# A nanobody on an Actinomycetes monooxygenase

The surface this nanobody covers is a patch of helices, strands and loops on its target, a monooxygenase from Actinomycetes. All structures and edit outcomes here are inferred from computer predictions, and none is measured.

Target: MTGVAVVGGGQGGPGPAGARPPGNPLRRAFGQYATGVTVVTARGADGHRVAMTANSFTSVSLDPPLVLWCPGANAPSLPHFRSATHFAVHVLAADQHQLSSRFATPAEDKFADTPTTDGIAGTPLLEGVVARFQCRTVQFVDAGDHVVMIGEVEHYEAPGGEPLVFHSGRYHLATKHPDV

Starting binder: QVQLQESGGGTVQPGGSLKLSCSAAPEISSYINAMGWFRQAPGQEREFVAGIILQDDYTYYADSVKGRFTISRDNAMNAVYLQMNSVKAEDTAVYYCAASEYLIDFTRPRYFDYWGQGTQVTVSS

This is the structural model for those sequences.
Amino acid sequence: MTGVAVVGGGQGGPGPAGARPPGNPLRRAFGQYATGVTVVTARGADGHRVAMTANSFTSVSLDPPLVLWCPGANAPSLPHFRSATHFAVHVLAADQHQLSSRFATPAEDKFADTPTTDGIAGTPLLEGVVARFQCRTVQFVDAGDHVVMIGEVEHYEAPGGEPLVFHSGRYHLATKHPDV
Amino acid sequence: QVQLQESGGGTVQPGGSLKLSCSAAPEISSYINAMGWFRQAPGQEREFVAGIILQDDYTYYADSVKGRFTISRDNAMNAVYLQMNSVKAEDTAVYYCAASEYLIDFTRPRYFDYWGQGTQVTVSS
Repeated sequence: MTGVAVVGGGQGGPGPAGARPPGNPLRRAFGQYATGVTVVTARGADGHRVAMTANSFTSVSLDPPLVLWCPGANAPSLPHFRSATHFAVHVLAADQHQLSSRFATPAEDKFADTPTTDGIAGTPLLEGVVARFQCRTVQFVDAGDHVVMIGEVEHYEAPGGEPLVFHSGRYHLATKHPDV
Repeated sequence: QVQLQESGGGTVQPGGSLKLSCSAAPEISSYINAMGWFRQAPGQEREFVAGIILQDDYTYYADSVKGRFTISRDNAMNAVYLQMNSVKAEDTAVYYCAASEYLIDFTRPRYFDYWGQGTQVTVSS
């Protein structure tokens, strides 16, 4: 088991000896905090396109306009995100749960059936989203098994619509609170 | 105690078929949101084969098995199946059932929370 901070990881991969504790209670606790869902895209310095589903996106500042998200330190796409000058954050719509799953899966060519256009610095752009932020990378901060990636927003669109929600490890929809 | 249990492994001739099964223990079934199959040949890294998202039955496959393998599930039995058709010598491996509590951040084997013990599939003439 490489690149993931797991309790009791074994040599040569997950092994039968020393059974892993059931689940990850801290990850379950984190999952109580509902989030939106994003797909973050970039084009590395070699022109290779990458994308990753993430629920770690947060706005940071209005002046300057900053955002962050947190890719895993051992994600195969991380070197491409590091070498890219820009990245785009796509806040997914309620009906885009399968697009979320595509960019979260271990499958290889995630862009083969996904139409894109080019944004700033050739960054791949996805359509149909509720918001999109095109960002210049300003900082990486190593943070345990993840990296905090901070970007300055250079262009944004927010057509709106119903967002895709993530809670307790699975997809949800937003609904108005009945008392407000 | 065993949380995921595979069965159905064995020897099969090239071009043949085999069906693997994996059942999830009741104590984890309310937490898991995706299940799938990985495989590992000697000296190789564990590689993804097929997966299913339990919330909506969305299935996804490695390119090497697309069109030949089908993943499915039985919700009543808390079980998933891998139907392996048109098998090739390259399909020889130990096959592991895996499950995740989380639908995001599971891009590699290290992000699955539960693993079975593995079942050997051998394709030989």

Numbering runs sequentially along each chain, without an antibody scheme. Each design edits the template, the best binder so far. At the start, binder CDR1 meets target R28 and R170, CDR2 reaches target H97 to T105, and CDR3 extends from target R27 to F166 and Y171.

## CDR3 and its CDR2 neighbours

Q: How is binding affected by Y to D at position 102, I to L at 104, R to E at 108 and F to Y at 112?

A: Positively, in the prediction, and this becomes the template. Binder D102 keeps target F166 and G169 but leaves R27. Binder L104 keeps target T53 and F166, trading V37 and A54 for Y171. Binder 108 leaves target P76, and 112 has no lasting partner. The binder shifts, adding hydrogen bonds to target S168 and R27. No single edit can take the credit.

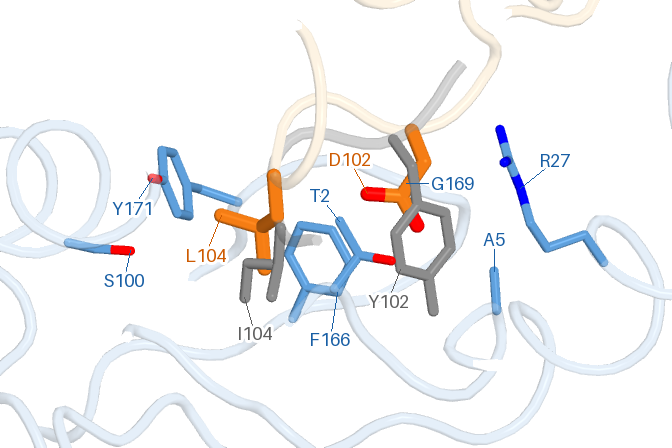
I to L at 104 and Y to D at 102 near target F166, G169 and Y171, with old side chains gray, new ones orange and target residues blue. Each close-up shows one of several predicted models, with close polar atoms joined by dashes; the text follows the consensus of the predictions, so the two can differ.

Q: Is L to W at position 104, in CDR3, enhancing, neutral or detrimental?

A: Detrimental to predicted affinity. W keeps target T53 and F166, adds V4, V6, N55 and A104, and hydrogen-bonds to Y171. However, binder S100 loses its bond to target R27, and binder D102 leaves target G169. The bulky ring may displace the surrounding loop.

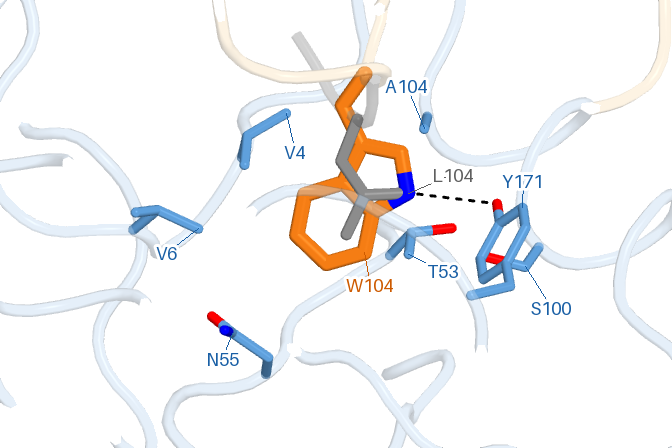
L to W at 104, with target T53, N55 and Y171.

Q: Does combining Q to F at position 55, E to N at 101, D to F at 105 and Y to Q at 112 help or hurt?

A: It hurts predicted binding greatly. Binder 55 loses its hydrogen bond to the target Y171 backbone, and 101 its salt bridge to target R28. Binder F105 moves from target M1 and T2 to N55, while Q112 only grazes target G23 and R27. Binder N33 also loses two bonds to the target backbone. These polar losses plausibly matter, but cannot be separated.

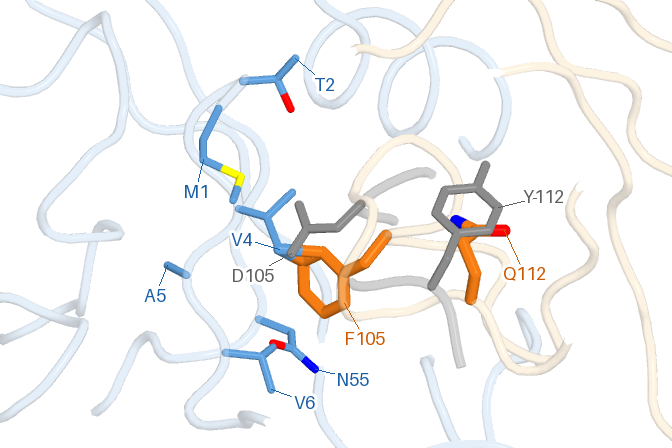
D to F at 105 and Y to Q at 112, with target M1, T2 and N55.

Q: Would D to E at position 113, in CDR3, compromise the binder's hold?

A: Unlikely; the modelled hold stays about the same, so the template stands. Both acids touch target G23 and form a salt bridge with R27, and E also reaches N24. Keeping the charge seems to matter more than length.

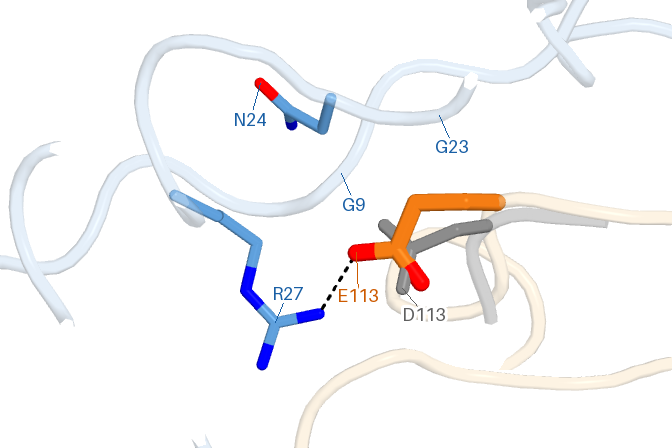
D to E at 113, with target G23, N24 and R27.

Q: With Y to F at position 60, in CDR2, would the complex be more or less stable?

A: Less stable, as computed. Either ring rests against target T105 and P106, so the local contacts do not explain the drop. Farther away, binder D102 leaves target G169, and binder L103 loses its backbone hydrogen bond to that glycine. Removing the hydroxyl may act indirectly.

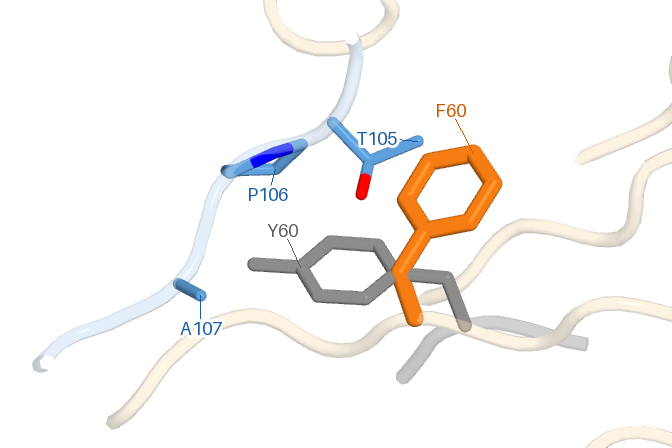
Y to F at 60, with target T105, P106 and A107.

Q: Should I prioritize Q to S at position 55, D to Y at 102, L to F at 103 and R to K at 110?

A: No; predicted binding falls steeply. In the template, binder Q55 and L103 hydrogen-bond to the target backbone at Y171 and G169, binder D102 touches target F166, and binder R110 is peripheral. The edited binder cannot be placed reliably, leaving its contacts and the responsible edit unknown.

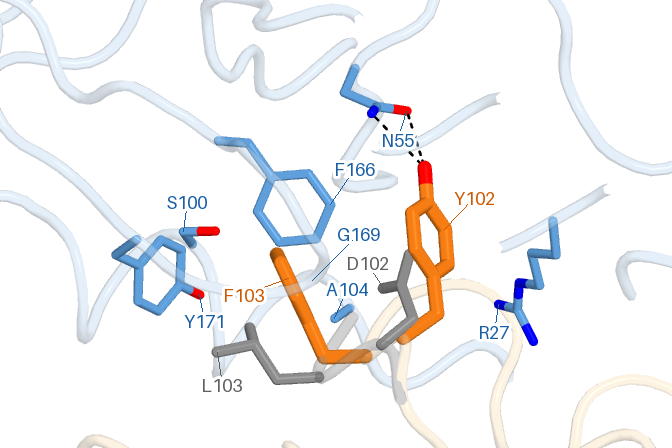
L to F at 103 and D to Y at 102, with target F166, G169 and Y171.

## CDR3 and the target's N-terminal region

Q: What does P to R at position 109 do to binding?

A: It improves predicted binding, and the template takes R109. Neither residue holds a lasting target contact, but the binder shifts and its Y111 settles against target R27. Releasing proline's backbone constraint may let CDR3 fit better.

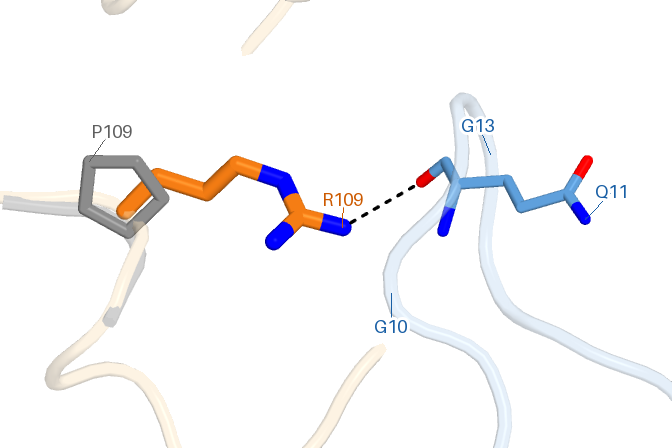
P to R at 109, with target G10, Q11 and G13.

Q: How would you classify Y to Q at position 114?

A: Strongly detrimental to predicted affinity. Binder Y114 lies across target P22 and G23, whereas Q keeps only P22 and the binder shifts. A flat aromatic ring probably covers this proline and glycine better than a flexible amide can.

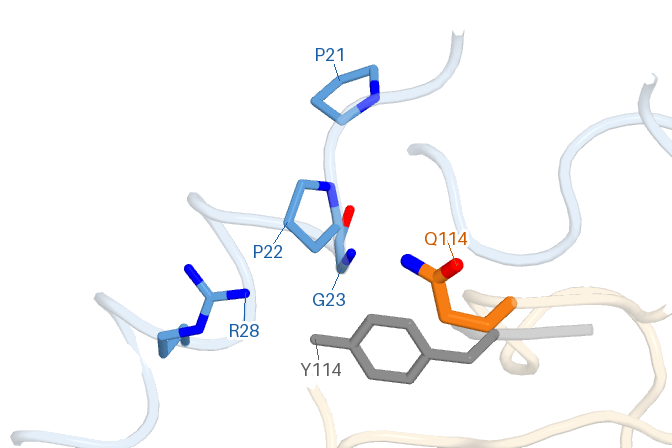
Y to Q at 114, with target P22, G23 and R28.

## The target's strands and nearby helices

Q: Do N to H at position 33, Q to W at 55, Y to L at 58 and E to Q at 101 together help or hurt?

A: They hurt badly in the prediction. In the template, binder N33 hydrogen-bonds to target S168, G169 and R170, and binder Q55 to target Y171. Binder Y58 lies against target S101 and R102, and binder E101 pairs with target R28. No dependable arrangement emerges afterwards, so the blame cannot be divided.

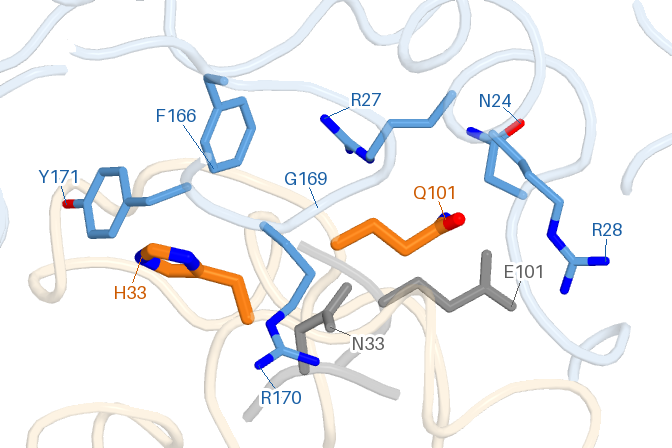
N to H at 33 and E to Q at 101, with target R28, G169 and R170.

Q: Is D to G at position 105, in CDR3, likely to loosen the hold?

A: Unlikely; the hold is expected to tighten, and G105 joins the template. Binder D105 only brushes target R27, and G has no lasting partner. The binder shifts, bringing its T107 against target T105. Glycine's flexibility may let the loop settle there.

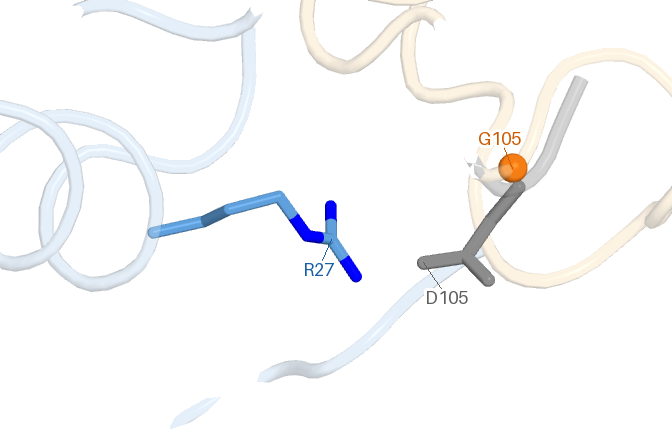
D to G at 105, with target R27.

Q: Would L to S at position 104 make the complex more or less stable?

A: Much less stable, in the model. Binder L104 nestles among target T53, N55, F166 and Y171, while S merely skims target M1 and A104. Binder N33 also loses its bond to target S168. Together with the W result, this suggests a site suited to a medium-sized hydrophobic side chain.

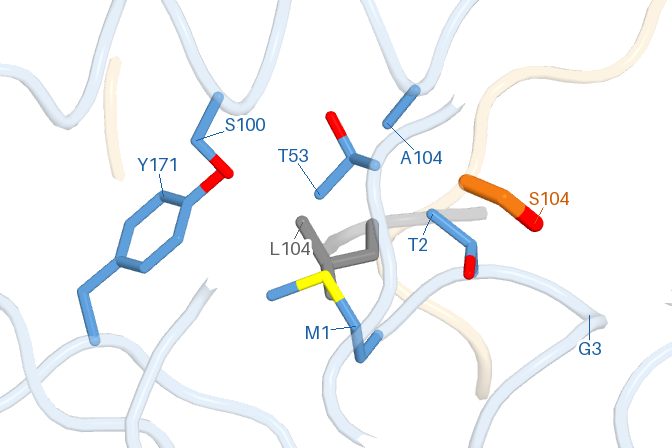
L to S at 104, with target T53, A104 and Y171.

## Around target R27 and R28

Q: Should I prioritize Y to V at position 111, in CDR3?

A: There is no particular reason to; predicted binding is about unchanged, and the template keeps Y. The ring leans on target R27, which V hardly reaches, so that contact appears dispensable.

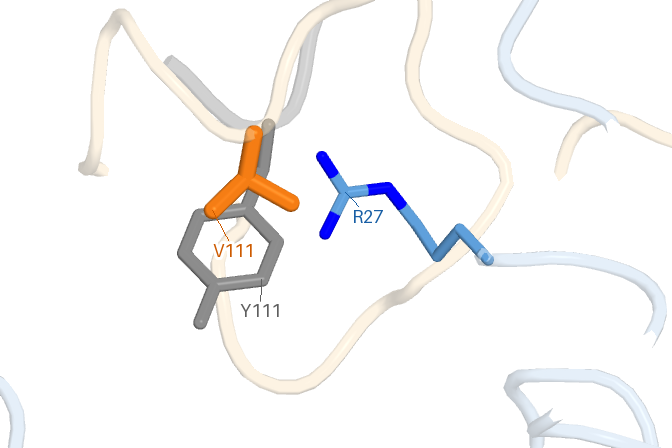
Y to V at 111, with target R27.

Q: How is binding affected by Y to E at position 31, in CDR1?

A: It isn't, really, in the prediction, and Y stays. Ring contact with target R28 gives way to a salt bridge. Arginine can pair with either rings or acids, and here the exchange looks even.

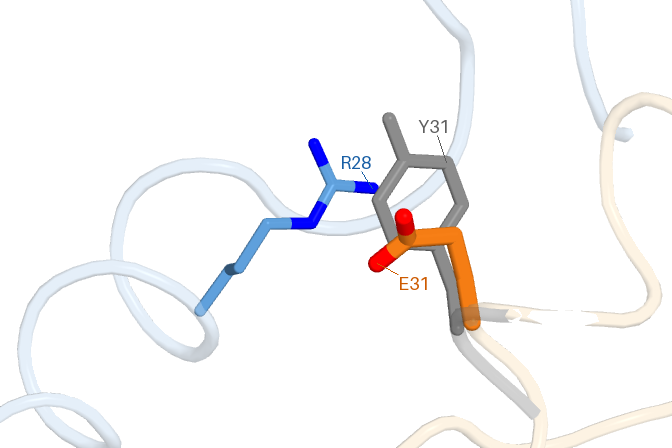
Y to E at 31, with target R28.

Q: Is R to K at position 110, in CDR3, enhancing, neutral or detrimental?

A: Neutral for predicted affinity, so R stays. Binder R110 only grazes target G12, R27 and H146. K keeps the charge and makes a backbone hydrogen bond with target R27, without evident benefit.

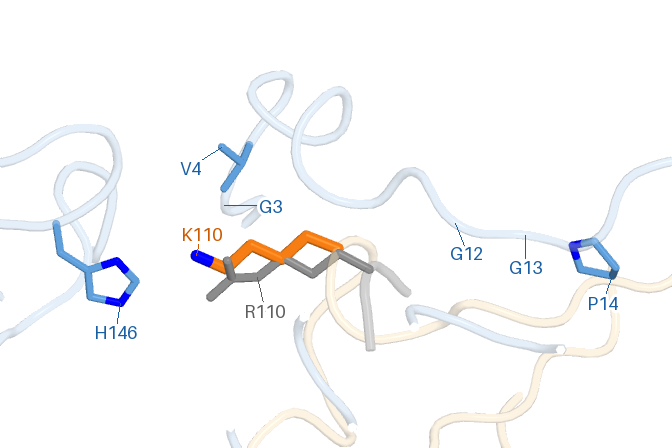
R to K at 110, with target G12, P14 and H146.

Q: Does R to E at position 110 help or hurt?

A: Neither, as computed, and the template is unchanged. E replaces the same light contacts with a backbone hydrogen bond to target R27, as K does. Charge seems unimportant here.

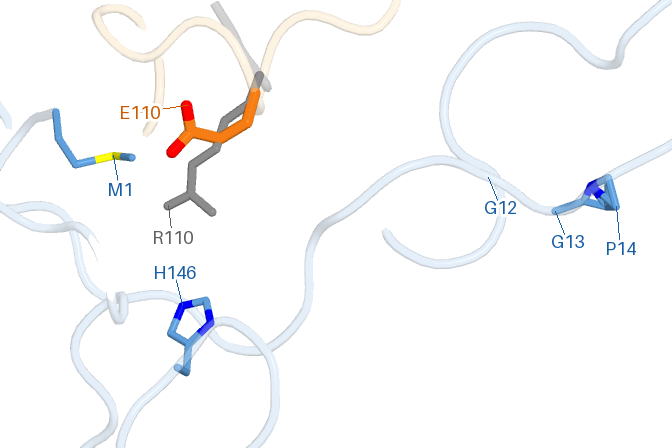
R to E at 110, with target G12, G13 and H146.

## The patch around target F166

Q: Would Q to V at position 55, L to F at 103, L to Q at 104 and Y to M at 111 compromise the hold?

A: Yes, the predicted hold weakens severely. In the template, binder Q55, L103 and L104 all meet target Y171, both leucines touch target F166, and binder Y111 meets target R27. The new position is too uncertain to read contacts. Polar Q104 is a plausible contributor, given the S result, but is not isolated.

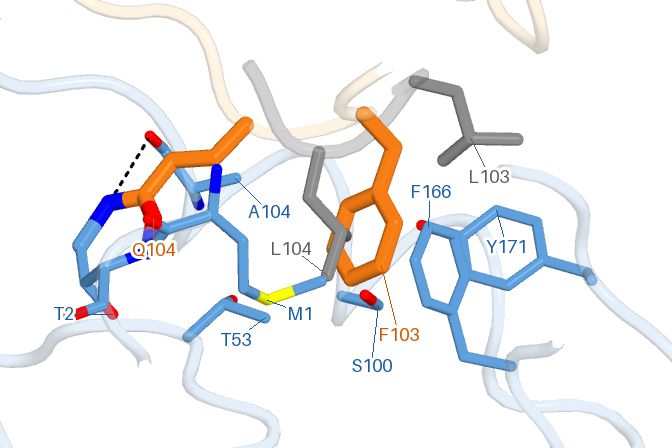
L to Q at 104 and L to F at 103, with target T53, F166 and Y171.

## What this target wants

The best design carries D102, L104, G105, E108, R109 and Y112. It is predicted to bind far better than the start, with a confidently modelled interface.

Best binder: QVQLQESGGGTVQPGGSLKLSCSAAPEISSYINAMGWFRQAPGQEREFVAGIILQDDYTYYADSVKGRFTISRDNAMNAVYLQMNSVKAEDTAVYYCAASEDLLGFTERRYYDYWGQGTQVTVSS

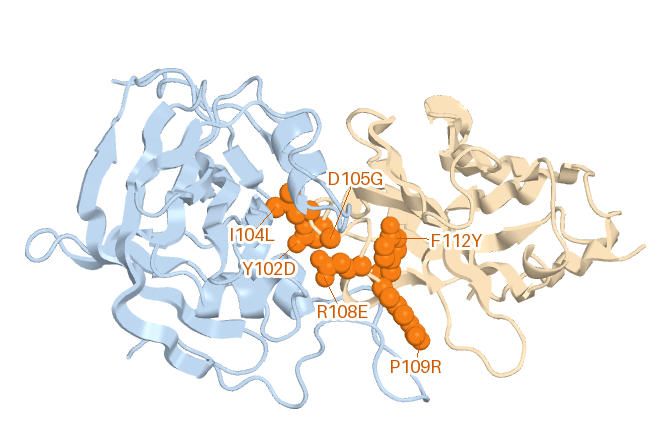
The whole final complex, with the target pale blue, the binder pale orange and side chains that differ from the start as orange spheres.

The predictions favor a medium-sized hydrophobic residue at binder 104, against target T53, F166 and Y171. They favor tyrosine at binder 114, over target P22 and G23, and at binder 60, beside target T105 and P106. G105 and R109 in the binder appear to help through loop shape.

Binder N33, Q55 and L103 bond to the target backbone between S168 and Y171, and binder E101 pairs with target R28. Keeping them is prudent, although they are only edited in groups. Either acid at binder 113 suits target R27, and binder 31, 110 and 111 tolerate the single edits tried.

The predictions argue against very bulky or small polar residues at binder 104, trading the ring at 114 for an amide, dropping the hydroxyl at 60, and replacing several of those bonded residues at once.